Q: The target is a DUF2281 domain-containing protein: MNEDNSKRIWAYMQKAGDRLAGKLPPSRHHPKGRNPYAHIAICVRSKFEMTYKEIPDERIDEVIEYIEHLVQNPS
The starting binder is this nanobody: EVQLVESGGGVVQPGGSLRLSCAASGFISDDYFMSWVRQAPGKGPEWVSWILDDGDNTFYADSVKGRFTISRDNSKNTLYLQMNSLRPEDTALYYCATDDLEDHDGYSSSQGTLVTVSS

A model of the two together, with the target as the first chain:
């Protein structure tokens, strides 16, 4: 992604983390609570098999749609 | 296994500054999501600031933006939080945490250090 789109996606990911806060199912691997911001970053990297910065600009709507899916389906 | 040891907490007056450090040891990787988390009495955890493996992706909760600065020294595997213009509402147990970007179960956290902002 170009710099402007990378900043936009990063900001969107952080706002999505805010929306997920307190909604992720508990895990014994996270005794103090799960990190919603890390969860989104890990899931995006896994889904697209690259960091968000490496995703082509034309796929930005696809990235946003997937992040919305993560927020609506906390797992 | 990554182990995290934090230091730098204490008692400070409003408007004061503190610098927290978090030394990582064990398995050390550039693929970690590193964060500072605080927990005030009777409240849940608040992710205060975090930094991604590329070093350019930093983020701050709105409550601390402009006052706190996260940094990472990869040569020492150490995470820092510079806290300026401290307020009574910043009083909390502060700890650092890592999340492995390739393994959801790759999580570690420190025990925490108390920061008290009080006159």
């Amino acid at each position: 992604m170009n710099e402007d789109n990378s900043k936009r996606i990063w900001a969107y990911m952080q706002k999505a983390g805010d929306r997920l806060a307190g909604k992720l199912p508990p895990s014994r691997h996270h005794p103090k609570g799960r990190n919603p911001y890390a969860h989104i970053a890990i899931c995006v990297r896994s889904k697209f098999e690259m960091t968000y910065k490496e995703i082509p600009d034309e796929r930005i709507d696809e990235v946003i749609e997937y992040i919305e899916h993560l927020v609506q389906n906390p797992s | 296994e990554v182990q995290l040891v934090e230091s730098g907490g204490g008692v400070v007056q409003p408007g004061g500054s503190l610098r927290l450090s978090c030394a990582a040891s064990g398995f050390i990787s550039d693929d970690y999501f590193m964060s500072w988390v605080r927990q005030a009495p009777g409240k849940g955890p608040e992710w205060v600031s975090w930094i991604l493996d590329d070093g350019d992706n930093t983020f701050y909760a709105d409550s601390v933006k402009g006052r706190f600065t996260i940094s990472r020294d990869n040569s020492k595997n150490t995470l820092y939080l510079q806290m300026n213009s401290l307020r009574p509402e910043d009083t909390a147990l502060y700890y650092c945490a890592t999340d492995d970007l390739e393994d959801h179960d790759g999580y570690s956290s420190s025990q925490g250090t108390l920061v008290t902002v009080s006159s």
How does it sit?

A: All poses and effects here are model predictions, untested by experiment. Numbering runs sequentially along each chain, without an antibody scheme. The binder's Phe33, Trp47 and Trp50 surround target Tyr37, while its Trp50, Leu52 and Asn57 lie against target Trp10. Binder Asp54 forms a salt bridge with target Lys53.

Q: What happens with binder Leu52 to Tyr and Asp100 to Ser?

A: The prediction is essentially unchanged, so the starting design remains the parent sequence. The new tyrosine gives up leucine's contact with target Trp10 and only grazes Thr51, and the salt bridge to Lys53 disappears. Either residue at binder position 100 just brushes target Ile42.

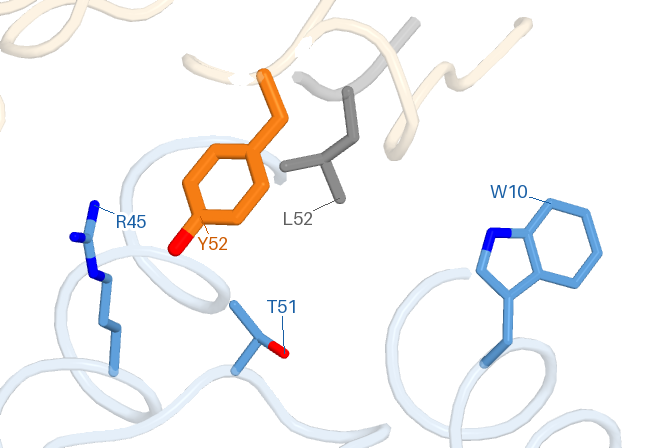
Leu52 to Tyr, with the old side chain gray, the new one orange, and target Trp10, Arg45 and Thr51 blue. In every panel, a dashed line is a polar contact in that particular model; the discussion ignores those that don't recur across predictions.

Q: And Leu52 to Arg, Leu101 to Val and Asp105 to Phe?

A: A predicted loss. The original residues meet target Trp10, Ile42 (lightly) and His29, respectively. This design has no reliable pose, so the cause is unclear.

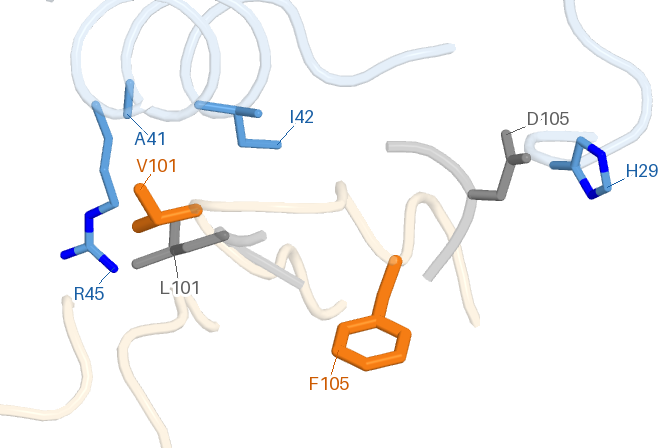
Asp105 to Phe and Leu101 to Val, overlaid on the parent pose near target His29, Ile42 and Arg45.

Q: What about Asp99 to Thr with His104 to Thr?

A: The calculation disfavors it. In the parent sequence, Asp99 hydrogen-bonds to target Asn35 and His104 rests on target Ile42. Threonines may replace them poorly, but no dependable pose shows how.

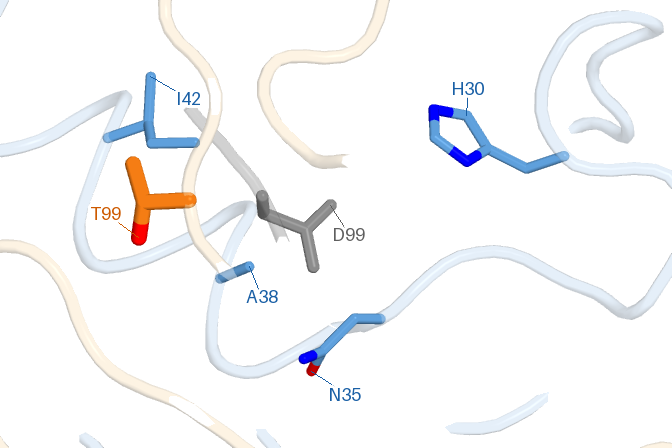
Asp99 to Thr near target Asn35 and Ala38.

Q: Phe33 to Ile, Trp50 to Asn and Glu102 to Arg?

A: This design comes out ahead in the prediction and becomes the parent sequence. Ile33 keeps target Ala38 but loses Tyr37. Asn50 keeps Tyr37, trading target Trp10 and Gln14 for a hydrogen bond to Asn35. Arg102 reaches target Arg45, where glutamate had no stable contact. Backbone hydrogen bonds also appear to target Trp10 and His30, perhaps offsetting the lost aromatic packing.

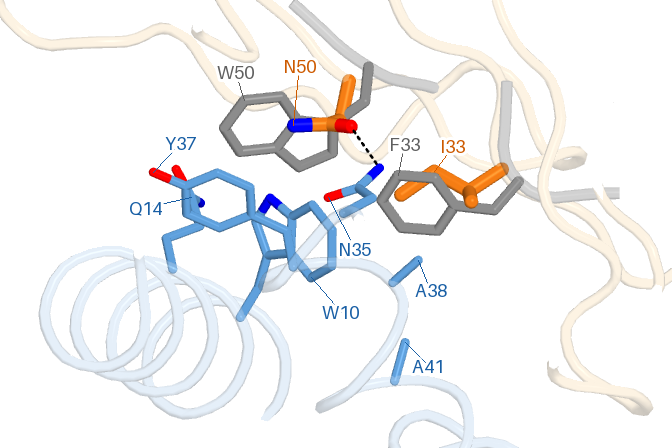
Phe33 to Ile and Trp50 to Asn near target Trp10, Asn35, Tyr37 and Ala38.

Q: How do Asn57 to Ser and His104 to Pro fare?

A: They give a predicted gain, and both carry forward. Serine keeps asparagine's contact with target Trp10 and hydrogen bond to Tyr52 with less bulk. Proline stays on target Ile42 but loses the backbone bond to His30. Binder Leu101 gains target Ala41, while Arg102 leaves Arg45. A better nonpolar fit may contribute.

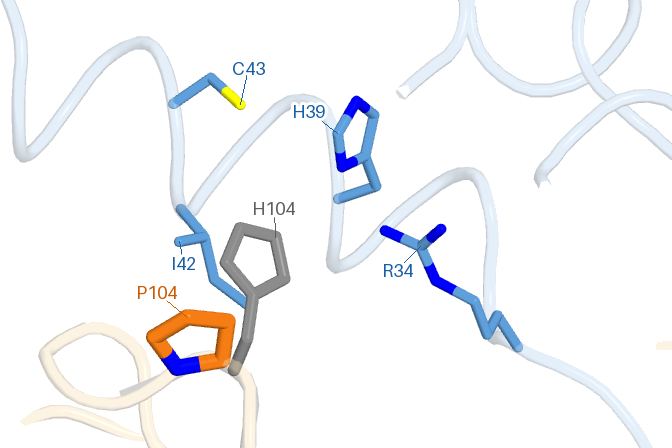
His104 to Pro near target His39 and Ile42.

Q: Ser57 to Val, Thr58 to Ala and Asp99 to Gly?

A: A large predicted loss, with no trustworthy pose. Valine lacks a hydroxyl to offer target Tyr52, and glycine has no side chain to set against Ala38, so either could matter. Whether Thr58's backbone bond to target Trp10 survives with alanine is unknown.

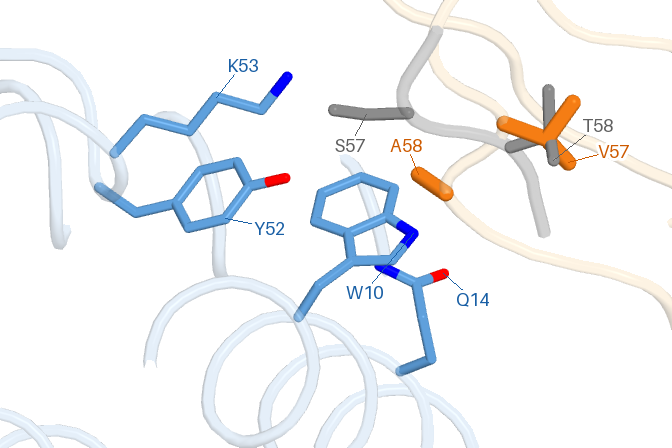
Thr58 to Ala and Ser57 to Val, overlaid on the parent pose near target Trp10 and Tyr52.

Q: What about Ser57 to Phe with Asp100 to Leu?

A: That is expected to reduce affinity. Phenylalanine touches target Trp10, Tyr52 and Lys53 but forfeits the hydrogen bond, suggesting that extra packing cannot replace it. Binder position 100 still only skims target Ile42.

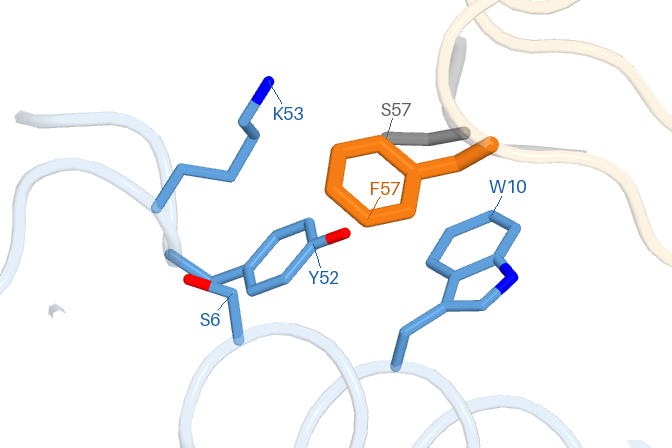
Ser57 to Phe near target Trp10, Tyr52 and Lys53.

Q: Leu52 to Gly, Thr58 to Ser and Phe59 to Ile?

A: The design falls behind in the prediction. Ser58 keeps the backbone bond to target Trp10, and Ile59 adds contact with that residue. Glycine, however, loses leucine's packing against target Trp10 and Tyr52, which is the likeliest cost.

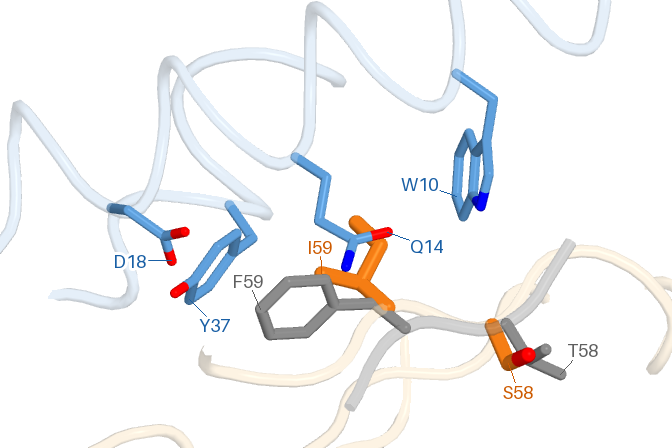
Phe59 to Ile and Thr58 to Ser near target Trp10, Gln14 and Tyr37.

Q: And Asn50 to Trp with Pro104 to Leu?

A: The pair is disfavored by the calculation. Tryptophan exchanges the bond to target Asn35 for one to Gln14 and regains Trp10, while leucine meets target Ile42 as proline does. These contacts don't explain the loss.

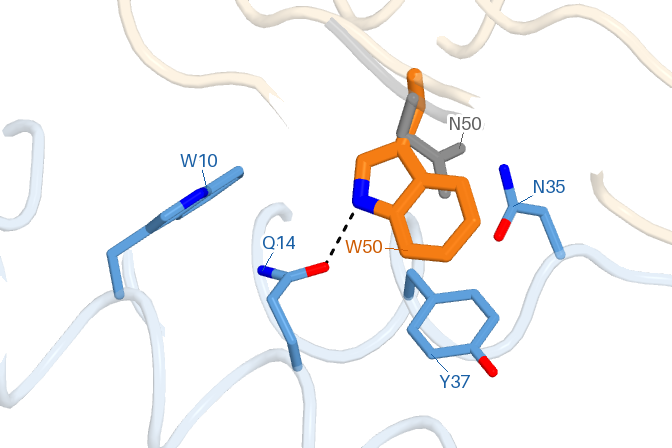
Asn50 to Trp near target Trp10, Gln14, Asn35 and Tyr37.

Q: What about Asn50 to Trp with Ile33 to Phe?

A: This is expected to enhance affinity, and becomes the parent sequence. Trp50 spans target Trp10, Gln14 and Tyr37, hydrogen-bonding to Gln14. Phe33 extends beyond target Ala38 to Tyr37 and Ala41. Elsewhere, binder Ser57 and Leu101 gain packing, though a few other contacts go. Since tryptophan makes the same contacts in the previous design, its value may depend on having Phe33 or Pro104.

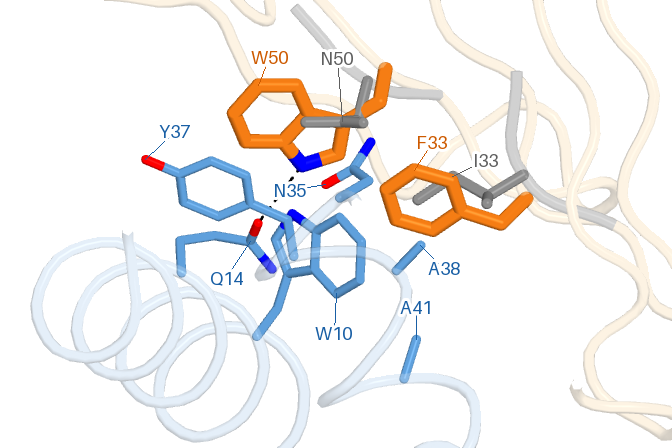
Asn50 to Trp and Ile33 to Phe near target Trp10, Gln14, Tyr37 and Ala41.

Q: Phe33 to Leu, Trp50 to Met and Asp56 to Lys?

A: The calculation strongly disfavors them. Leu33 hardly reaches the target, Met50 retains only target Tyr37, and Lys56 loses aspartate's salt bridge to target Lys53. Both the missing rings and the charge reversal plausibly hurt.

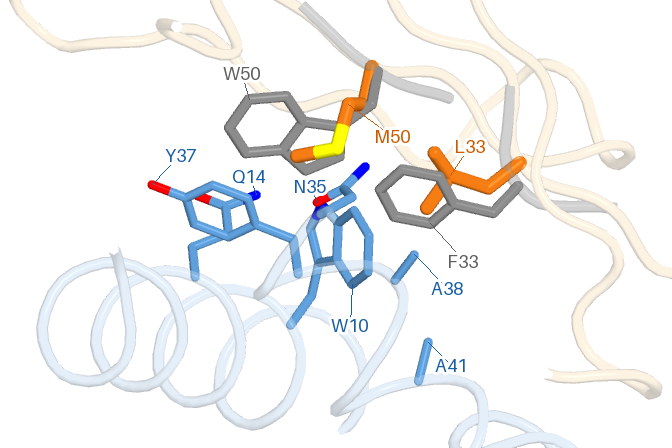
Trp50 to Met and Phe33 to Leu near target Trp10, Tyr37 and Ala38.

Q: How about Ser57 to Thr and Asp100 to Ser?

A: They come out far behind in the prediction, without a reliable pose. Ser100 appeared earlier in a neutral design, so suspicion falls on threonine. It keeps a hydroxyl, but its extra methyl may crowd target Trp10 and Tyr52.

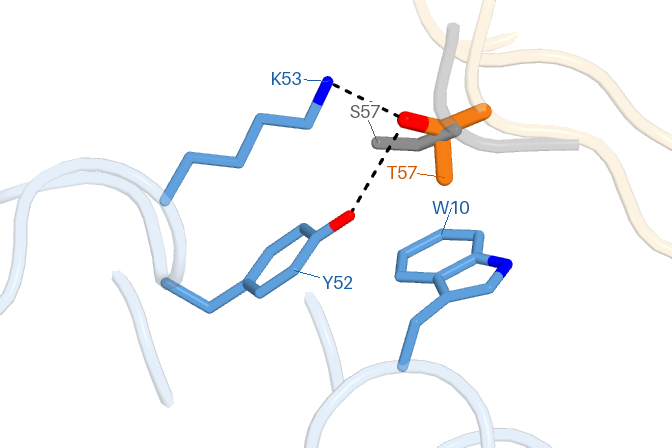
Ser57 to Thr near target Trp10, Tyr52 and Lys53.

Q: Ser57 to Asn with Pro104 to His?

A: A large predicted loss. Asparagine hydrogen-bonds to target Tyr52 and Lys53, yet binder positions 52 and 57 stop packing against that tyrosine, and Asp56 loses its salt bridge. Histidine rests on target Ile42, which proline only grazes in this parent sequence. The larger residue at 57 may disturb its neighbors.

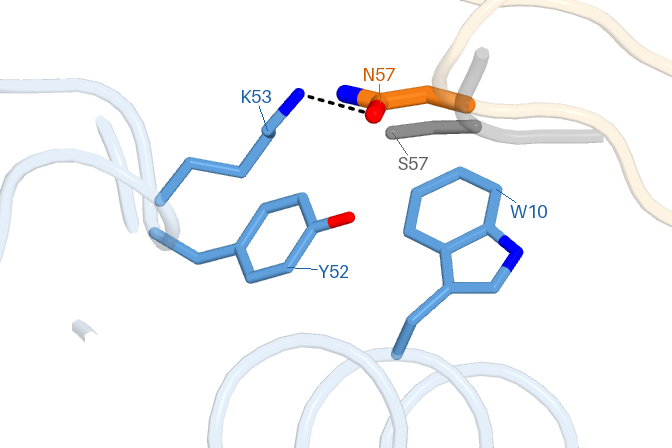
Ser57 to Asn near target Trp10, Tyr52 and Lys53.

Q: What do Asp105 to Ser and Tyr107 to His do?

A: They are favored by the calculation and join the parent sequence. They touch target His29 and His30, respectively, just as before, while binder Phe33 adds target Asn35. So small a change in contacts leaves the reason uncertain.

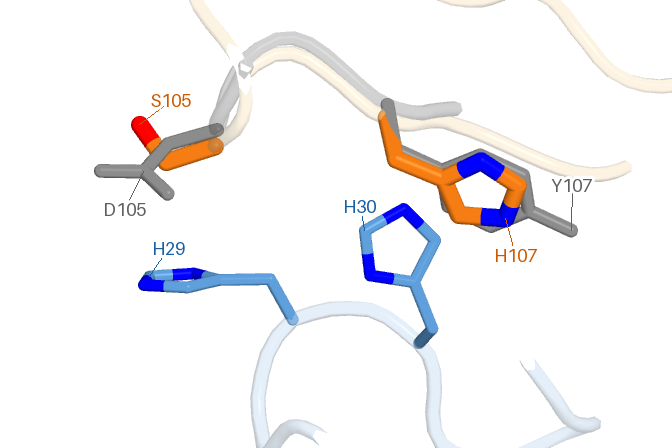
Tyr107 to His and Asp105 to Ser near target His29 and His30.

Q: Asp54 to Tyr with Ser57 to Asn?

A: That is expected to reduce affinity sharply. Tyrosine loses the salt bridge to target Lys53 and finds no lasting partner. Binder positions 52 and 57 again lose packing against target Tyr52. Either change could be responsible.

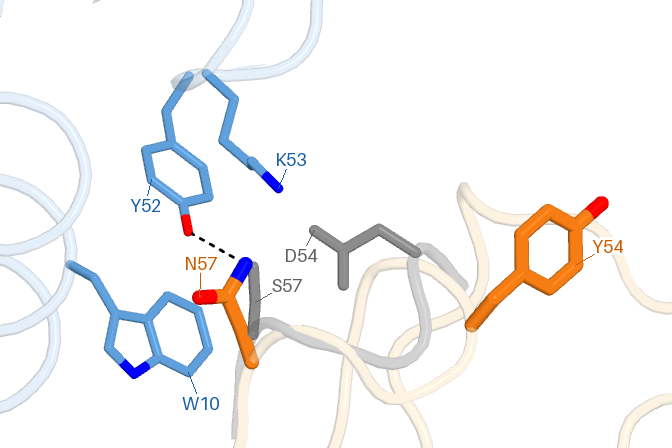
Ser57 to Asn and Asp54 to Tyr near target Trp10, Tyr52 and Lys53.

Q: And Phe59 to Leu with Arg102 to Trp?

A: The design lands far behind in the prediction. Leucine still meets target Gln14. Tryptophan removes a positive charge near target Arg45 but makes no stable contact. The pose shifts, separating binder Asp31 from its salt-bridge partner Arg45 and binder Trp47 from target Arg34, which may outweigh any relief of repulsion.

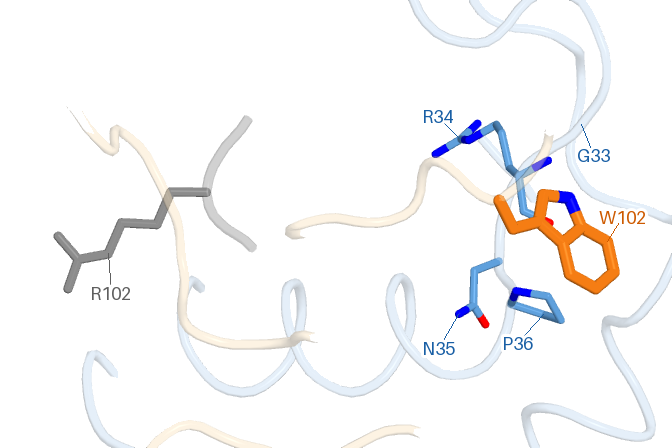
Arg102 to Trp near target Arg34 and Asn35, with the old binder overlaid on the new pose.

Q: Ser57 to Asn with Ser105 to Asp?

A: A large predicted loss. Binder position 105 keeps target His29, but asparagine again gives up packing against target Tyr52. It bonds to Lys53 as binder Asp56's salt bridge disappears, further suggesting that serine fits better.

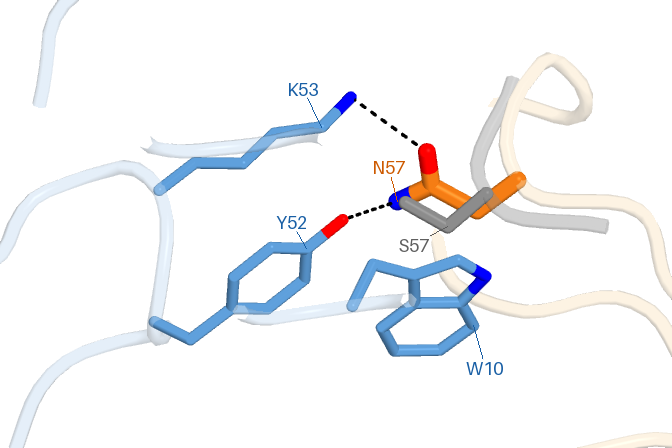
Ser57 to Asn beside target Trp10, Tyr52 and Lys53.

Q: Which design is best overall?

A: The one carrying Asn57 to Ser, Glu102 to Arg, His104 to Pro, Asp105 to Ser and Tyr107 to His. It is far ahead of the start in the prediction, with a confidently modelled interface. Its sequence is: EVQLVESGGGVVQPGGSLRLSCAASGFISDDYFMSWVRQAPGKGPEWVSWILDDGDSTFYADSVKGRFTISRDNSKNTLYLQMNSLRPEDTALYYCATDDLRDPSGHSSSQGTLVTVSS

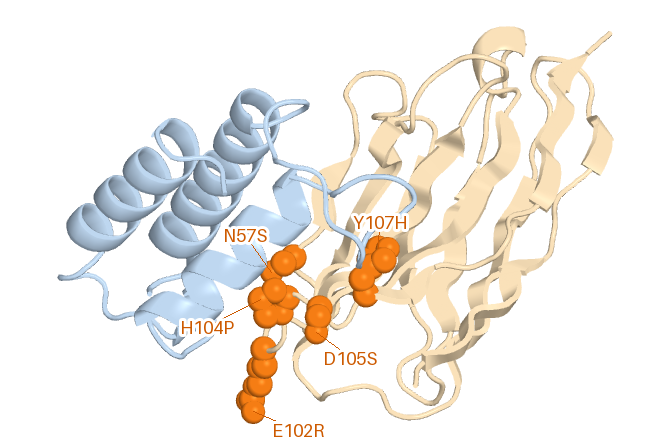
The whole complex, with the target pale blue, the binder pale orange and side chains that differ from the start as orange spheres.

Q: What does this target want from a binder?

A: The predictions favor aromatic Phe33, Trp47 and Trp50 around target Tyr37, with Leu52 and a small hydrogen-bonding Ser57 against target Trp10 and Tyr52. Acidic binder residues meet the target's positive charges: Asp54 and Asp56 at Lys53, and Asp31 at Arg45. Nonpolar Leu101 and Pro104 cover target Ile42, while Ser105 and His107 meet target His29 and His30.

The swaps always come in groups, so individual preferences are inferences. Still, the predictions argue against enlarging Ser57, stripping Leu52 to glycine, replacing Asp99, or removing the acids beside target Lys53. Smaller residues at binder positions 33 and 50 can be tolerated in some combinations, but the aromatic pair comes out ahead of both alternatives.